# Side-chain substitutions in an antibody Fv against a TusA family sulfurtransferase

The binder covers a largely helical face of its target, together with an adjoining loop and the end of a strand, a surface where exposed hydrophobic side chains lie among lysines and arginines. The target is a sulfurtransferase TusA family protein from an Armatimonadota bacterium, possibly a single domain of it.

Target sequence: MTEIKADASLDCKGLLCPKPMVEMFKKMRGLIPGQILEVLSDDELAKKNIPDWCTKTGNEYLGFTEENKLLRFFVKKRA

Starting Fv: VH: DVQLQESGPSLVKPSQTLSLTCSVTGDSITNGLWSWIRKFPGNRLEYMGYVTDKGVTAYNPSLKSRISITRDTSKNQYYLDLNSVTTEDTATYYCANEDFDYWGQGTLVTVSA VL: DIVLTQSPATLSVTPGNSVSLSCRASQSIFIALHWYQQKSHESPRLLIKFTSMRASGIPSRFSGSGSGTDFTLSINSVETEDFGMYFCQQVPDDYPTFGGGTKLEIK

Modelled complex:
Amino acid sequence: MTEIKADASLDCKGLLCPKPMVEMFKKMRGLIPGQILEVLSDDELAKKNIPDWCTKTGNEYLGFTEENKLLRFFVKKRA
Amino acid sequence: DVQLQESGPSLVKPSQTLSLTCSVTGDSITNGLWSWIRKFPGNRLEYMGYVTDKGVTAYNPSLKSRISITRDTSKNQYYLDLNSVTTEDTATYYCANEDFDYWGQGTLVTVSA
Amino acid sequence: DIVLTQSPATLSVTPGNSVSLSCRASQSIFIALHWYQQKSHESPRLLIKFTSMRASGIPSRFSGSGSGTDFTLSINSVETEDFGMYFCQQVPDDYPTFGGGTKLEIK
Repeated sequence: MTEIKADASLDCKGLLCPKPMVEMFKKMRGLIPGQILEVLSDDELAKKNIPDWCTKTGNEYLGFTEENKLLRFFVKKRA
Repeated sequence: DVQLQESGPSLVKPSQTLSLTCSVTGDSITNGLWSWIRKFPGNRLEYMGYVTDKGVTAYNPSLKSRISITRDTSKNQYYLDLNSVTTEDTATYYCANEDFDYWGQGTLVTVSA
Repeated sequence: DIVLTQSPATLSVTPGNSVSLSCRASQSIFIALHWYQQKSHESPRLLIKFTSMRASGIPSRFSGSGSGTDFTLSINSVETEDFGMYFCQQVPDDYPTFGGGTKLEIK
């Protein structure tokens, strides 16, 4: 999975639940529908928690990439 | 140490534009989101809108195209303009920061002929 | 658009007793709900952020719970300074809205 261009980036490295979800709410509020947020994480639980957040909020989960223990999640702001 | 303070007229006539200023100290308005909220007689709060650190705005749909929120980063101020006011716009107006842990003292604006 | 319904509209309590205030969202907001206290002639005071996180300086007798659509603010052993209005606010990824409020008054 490559080539997704994010409109904004949120650094959640070192953060544990629920703090990444709080930061996602805050960052997403500043985006317009269709914009893509990249979320950086080093927490394996984010692989479950971020898709769950998307399901519960109605935002579109686009997937993640992983390189050298860095996870990059991509979330598209709902309409 | 963040402080917000509303200023502007306390009386506005119907059909005019209500214009308010929020002056911010202890933080830059280019950091995070900055909000306007109002409280009607009868203790109902209404979120009006915000301006972001990128200058993007979002407004309550009930205010439609009557509302404009702008900023002046050189003065560290952001502004509310509400057009075509009626007596139903009489309220106490507040500005607040992104986390809603800092609010201005509020300013009562009365819309009356 | 998300509607917050607070109940009851008015709650009378004798100081020292505990109370629970309800906020219901018309659709899921996950944990994105704040609680405020507002006394006469004062600005709103943030009590609880994101359902259960107590704001700085808020006494431990205030607590929040819930998820999805049903949220509760609890006040254990109400003190005389606690009387006033309480509002919930949803803070989703577009714009926030407020509930209609609950008035907490002395019985």

All structures here are computed, and every change in binding is a model's prediction of interface quality, not a measurement. Residues are numbered sequentially along each chain, without an antibody numbering scheme. H: and L: mark the binder's heavy and light chains, and residues without a prefix belong to the target.

In the starting design, the heavy chain gathers around Lys26 and Arg29. CDR-L1 and CDR-L2 cover Phe25 and its neighbors, while CDR-L3 reaches Lys77 and Arg78. Each mutant is made from the running best, initially this design, and compared with it.

## The helix bearing Val22, Phe25 and Lys26

L:F50T is expected to hurt binding. In CDR-L2, L:Phe50 lies against Val22 and Phe25, a hydrophobic patch suited to a broad ring. The small, polar threonine probably covers too little of it, although the mutant cannot be placed reliably enough to show this.

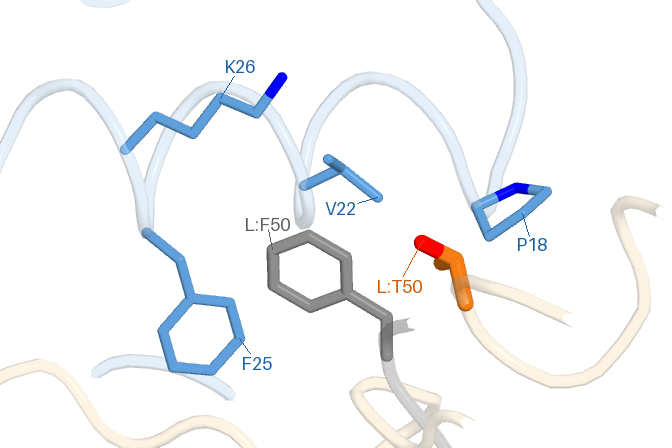
L:F50T near Pro18, Val22, Phe25 and Lys26, with the old side chain in gray, the new one in orange and target residues in blue. Throughout, dashed lines are the polar contacts of just the one model drawn; the text goes by what most predictions agree on, which may be fewer bonds.

H:D99T is also expected to hurt. H:Asp99 in CDR-H3 forms a salt bridge with Lys26, which a neutral threonine cannot do. The mutant's position on the target is uncertain, so the lost charge pair is only a likely cause.

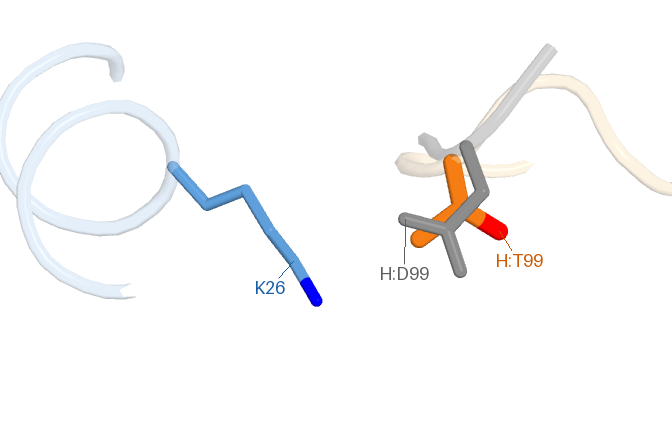
H:D99T beside Lys26.

## CDR-L3 and the neighboring light-chain loops

The pair L:I31M + L:D93E is expected to hurt. L:Ile31 in CDR-L1 only grazes Pro18 and Phe25, whereas L:Asp93 in CDR-L3 touches Met28, hydrogen-bonds to Asn59 and, through backbone, to Lys77, and pairs with Arg78. Glutamate keeps the charge, but its extra length may disturb this network. No dependable binding geometry emerges, and neither substitution can be singled out.

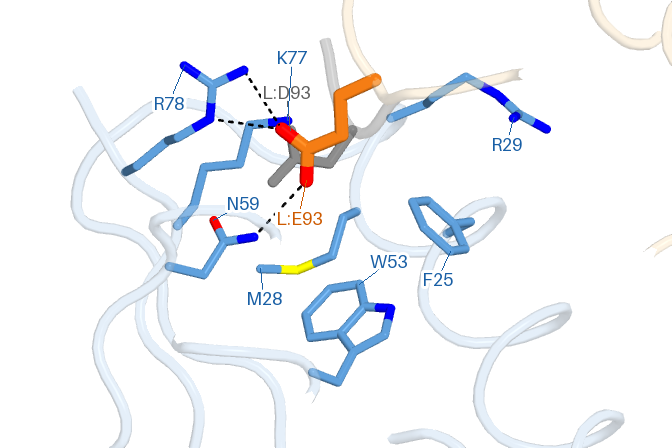
L:D93E among Phe25, Met28, Arg29, Asn59, Lys77 and Arg78.

L:P92F is expected to help greatly and becomes the running best. The CDR-L3 proline only brushes Phe25 and Arg29, while the phenylalanine rests against both Phe25 and Thr57, plausibly burying surface that was poorly covered. Nearby contacts shift too: L:Asp94 gains a salt bridge with Lys77, L:Phe30 leaves Trp53, and L:Asp93 loses Met28 and Asn59. The new contacts appear to outweigh these losses.

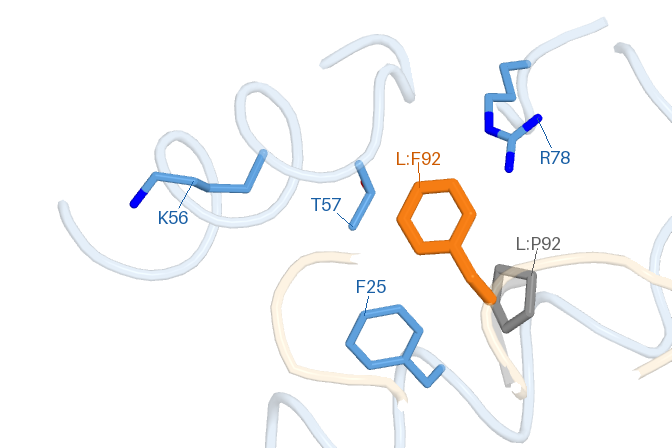
L:P92F with Phe25, Lys56, Thr57 and Arg78.

Combining L:F30I + L:F50L is expected to hurt badly. L:Phe30 in CDR-L1 covers Met21, Phe25 and Lys56, and L:Phe50 covers Val22 and Phe25. Both replacements are hydrophobic, but they are smaller and lack a flat face, so greasiness alone seems insufficient here. The complex is too uncertain to read, and the cost cannot be divided between the two.

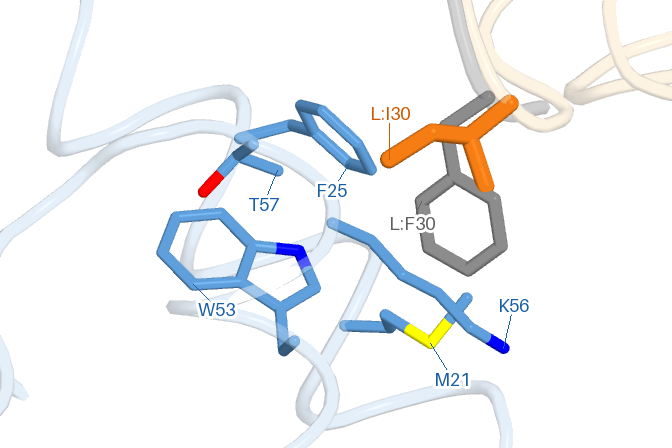
L:F30I near Met21, Phe25, Trp53, Lys56 and Thr57.

L:F92Q is expected to hurt. Glutamine still meets Phe25 but gives up Thr57, and L:Phe30 regains Trp53 without making up the difference. A flexible, polar side chain probably fills this space less well than a ring.

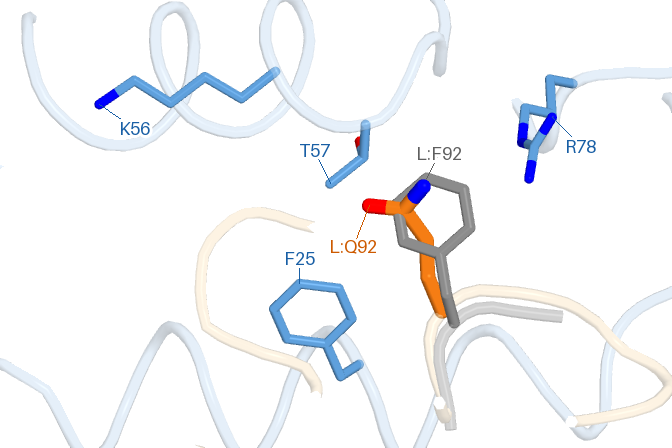
L:F92Q with Phe25, Lys56, Thr57 and Arg78.

With L:D94A, the expected effect is again to hurt binding. The CDR-L3 aspartate pairs with Lys77, whereas alanine has only a glancing contact with Arg29. This suggests that the negative charge contributes at the basic edge of the site.

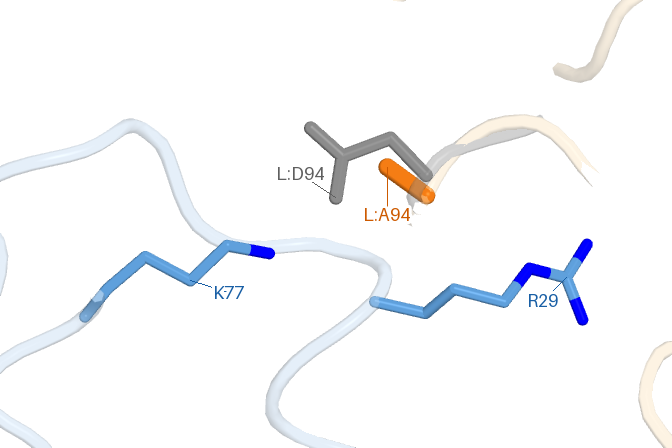
L:D94A near Arg29 and Lys77.

## The Arg29–Gly30 loop and the rim around Lys56

H:T52I is expected to make little difference, and the running best stands. In CDR-H2, isoleucine turns the threonine's faint contact with Gly30 into a firmer one, while L:Pro96 loses touch with Arg29. The two changes may cancel, or neither may matter much.

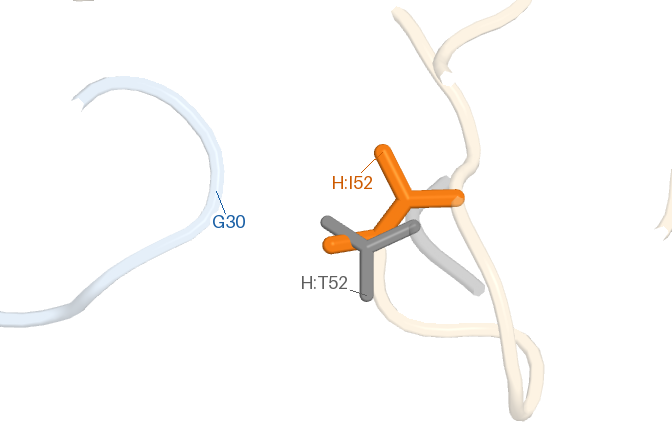
H:T52I beside Gly30.

L:F30Y is likewise expected neither to help nor to hurt, and is not retained. Tyrosine keeps the contacts with Phe25 and Lys56 but not the one with Met21. The added hydroxyl appears to be tolerated without finding a useful partner.

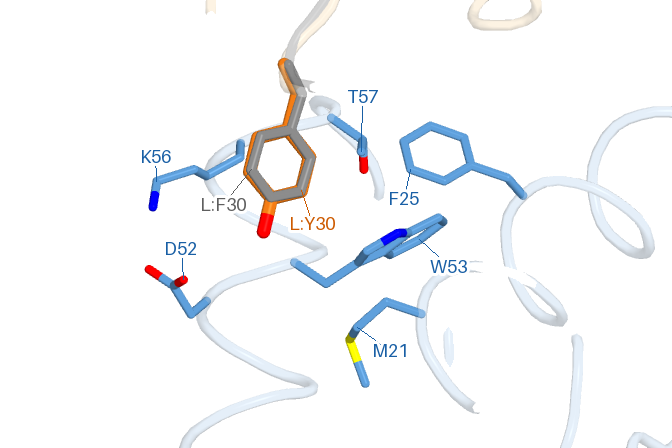
L:F30Y among Met21, Phe25, Asp52, Trp53, Lys56 and Thr57.

For H:Y50E, binding is expected to stay about the same. The CDR-H2 tyrosine lies along Arg29 and hydrogen-bonds to its backbone, and glutamate replaces both interactions with a salt bridge to that arginine. These two ways of holding Arg29 seem roughly equivalent, and the tyrosine stays.

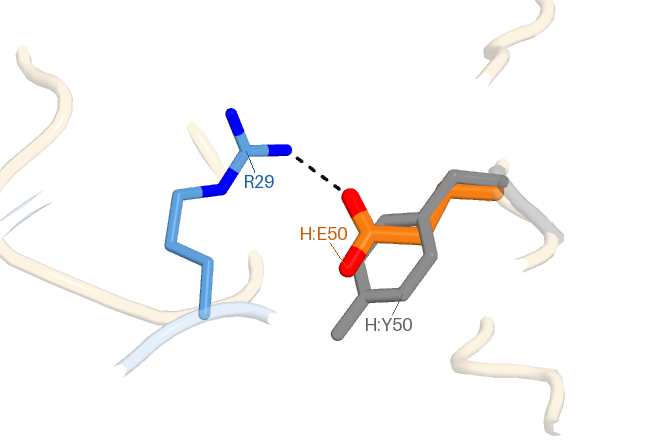
H:Y50E beside Arg29.

## The light chain around Phe25

L:I31R is expected to hurt. The isoleucine's light touch on Phe25 disappears, and arginine finds no lasting partner, although L:Phe30 reaches Trp53. Such small contact changes do not explain the result well. Adding positive charge near a basic surface may be the cause.

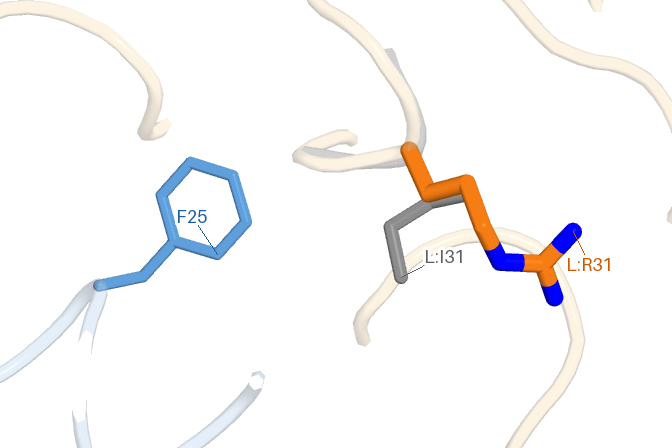
L:I31R near Phe25.

L:F92R is expected to hurt as well. Like glutamine, arginine keeps Phe25 and loses Thr57, and it also brings a positive charge close to Arg78. Repulsion may contribute, but the neutral glutamine is unfavorable too, so loss of the ring's fit is the likelier shared explanation.

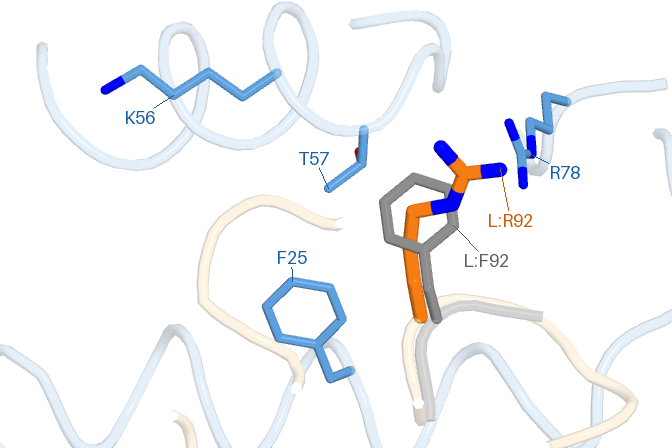
L:F92R with Phe25, Lys56, Thr57 and Arg78.

L:F50S is expected to hurt severely. Serine still touches Val22 but no longer reaches Phe25. Elsewhere, L:Asp93 loses its salt bridge with Arg78, while L:Phe30 meets Trp53 and L:Met53 meets Lys19. Together with the threonine mutant, this suggests that CDR-L2 needs a large side chain spanning Val22 and Phe25.

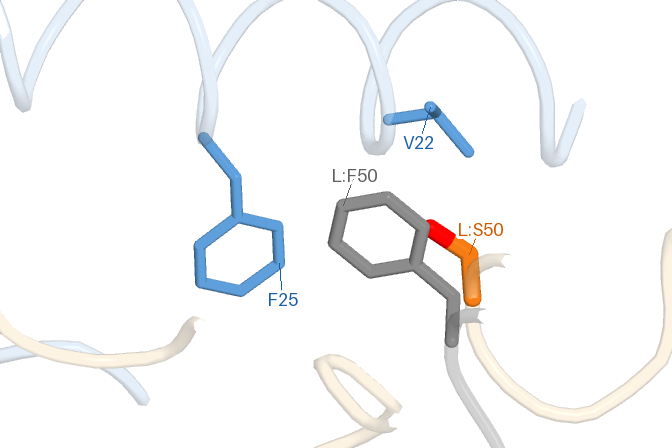
L:F50S facing Val22 and Phe25.

## Heavy-chain loops and the adjacent CDR-L1

H:T52S is expected to leave binding essentially unchanged, so threonine remains. The marginal contact with Gly30 fades, and L:Phe30 picks up Trp53. Since both a larger and a smaller residue are neutral here, this position probably contributes little.

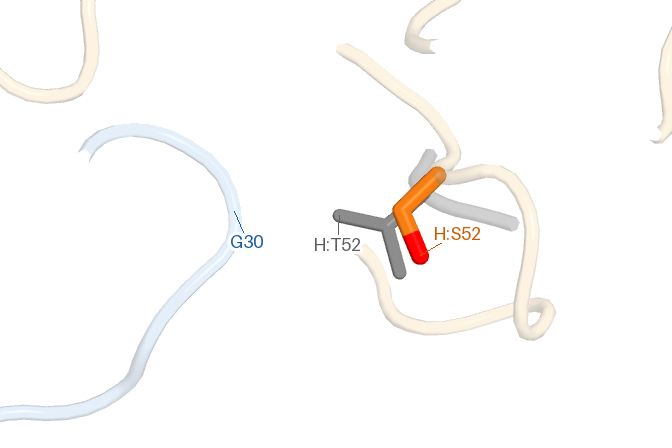
H:T52S beside Gly30.

The double substitution H:F100W + L:A32Y is expected to hurt a great deal. H:Phe100 in CDR-H3 sits against Arg29, and L:Ala32 in CDR-L1 against Phe25. Enlarging side chains that already touch the target may crowd the interface, but the mutant yields no trustworthy arrangement, and either substitution could be responsible.

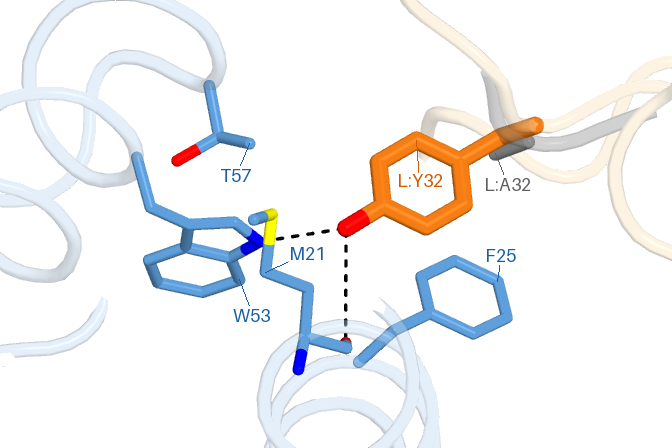
L:A32Y near Met21, Phe25, Trp53 and Thr57.

H:D99L is expected to hurt. Leucine stays against Lys26, but a nonpolar contact replaces the salt bridge. Because both neutral replacements are unfavorable, one polar and one hydrophobic, the aspartate's charge is probably what matters.

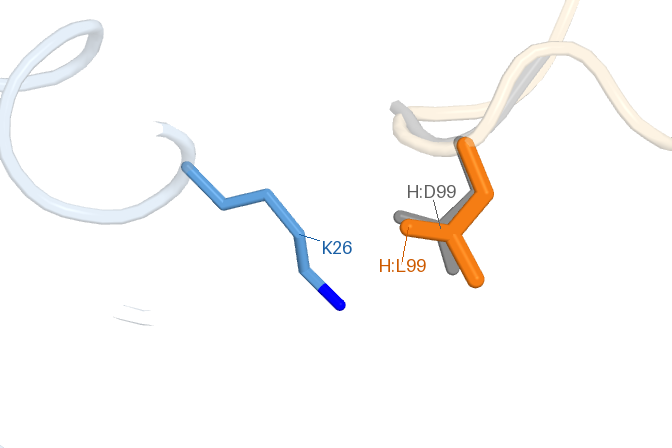
H:D99L beside Lys26.

## Light-chain contacts with Arg29, Lys56 and Val22

L:P96D is expected to help and is carried into the running best. The CDR-L3 proline merely leans on Arg29, whereas aspartate forms a salt bridge with it. Unlike H:Y50E, this supplies a countercharge without removing the tyrosine, which may explain the different outcome. L:Phe30 also regains Trp53, but that contact appears in neutral and unfavorable mutants too and is a poor guide.

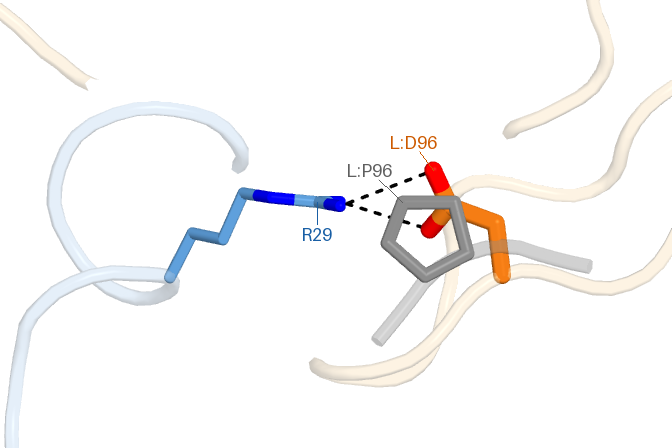
L:P96D beside Arg29.

Together, L:F30D + L:F50W are expected to help, and both join the running best. At L:30, aspartate gives up Met21 and Trp53, keeps Phe25, and converts the contact with Lys56 into a salt bridge. At L:50, tryptophan retains Val22 and Phe25 and extends to Lys26. A charge pair at the rim and a broader ring over the helix are both plausible gains, but neither substitution is tested alone.

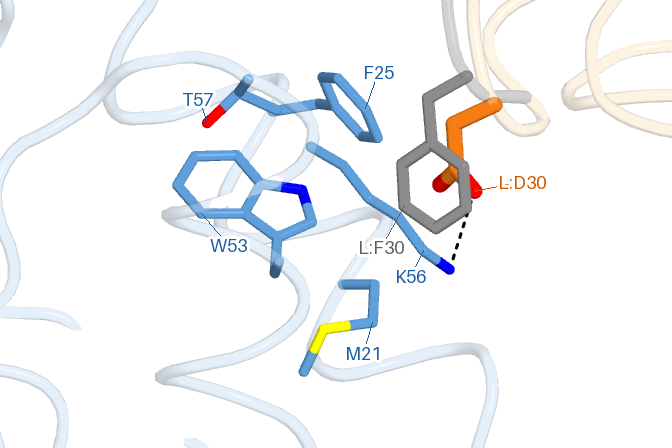
L:F30D among Met21, Phe25, Trp53, Lys56 and Thr57.

## The resulting interface

The best design overall carries L:F30D + L:F50W + L:P92F + L:P96D and an unchanged heavy chain. Its interface is modelled with confidence, and it is predicted to bind far better than the starting Fv.

Final Fv: VH: DVQLQESGPSLVKPSQTLSLTCSVTGDSITNGLWSWIRKFPGNRLEYMGYVTDKGVTAYNPSLKSRISITRDTSKNQYYLDLNSVTTEDTATYYCANEDFDYWGQGTLVTVSA VL: DIVLTQSPATLSVTPGNSVSLSCRASQSIDIALHWYQQKSHESPRLLIKWTSMRASGIPSRFSGSGSGTDFTLSINSVETEDFGMYFCQQVFDDYDTFGGGTKLEIK

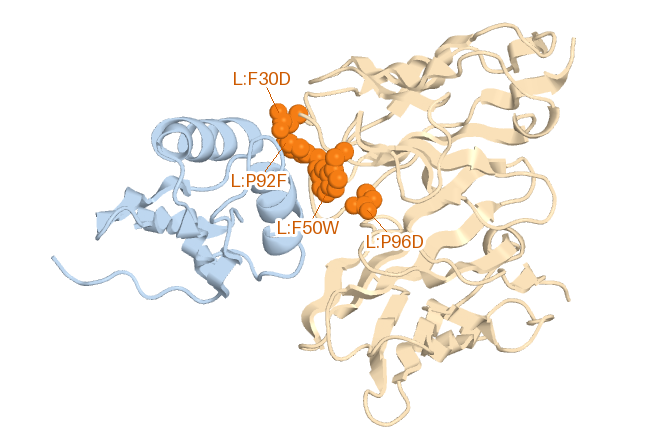
The whole final complex, with the target in pale blue, the binder in pale orange and side chains that differ from the start as orange spheres.

## What the target favors

The predictions favor aromatic cover around Phe25. L:Phe92 spans Phe25 and Thr57, and L:Trp50 lies across Val22, Phe25 and Lys26. Phenylalanine is the best residue tried at L:92, and L:50 appears to need a large ring. The small L:Ala32 also sits against Phe25.

Around this patch, the predictions favor acidic side chains facing the target's positive charges: H:Asp99 at Lys26, L:Asp94 at Lys77 and L:Asp96 at Arg29. L:Asp30 at Lys56 fits the pattern, though its benefit is seen only alongside L:Trp50. Arg29 is further held by H:Leu33, H:Tyr50, the framework residue H:Tyr47 and a backbone hydrogen bond with L:Asp93, while H:Val56 meets Ile32. There is some latitude at H:52, which accepts isoleucine or serine, and at H:50, which accepts glutamate.

The predictions disfavor small polar residues at L:50, flexible polar ones at L:92, arginine at L:31, and neutral replacements for H:Asp99 or L:Asp94. They also argue against swapping the rings at L:30 and L:50 for aliphatic side chains together, or enlarging H:100 and L:32 together.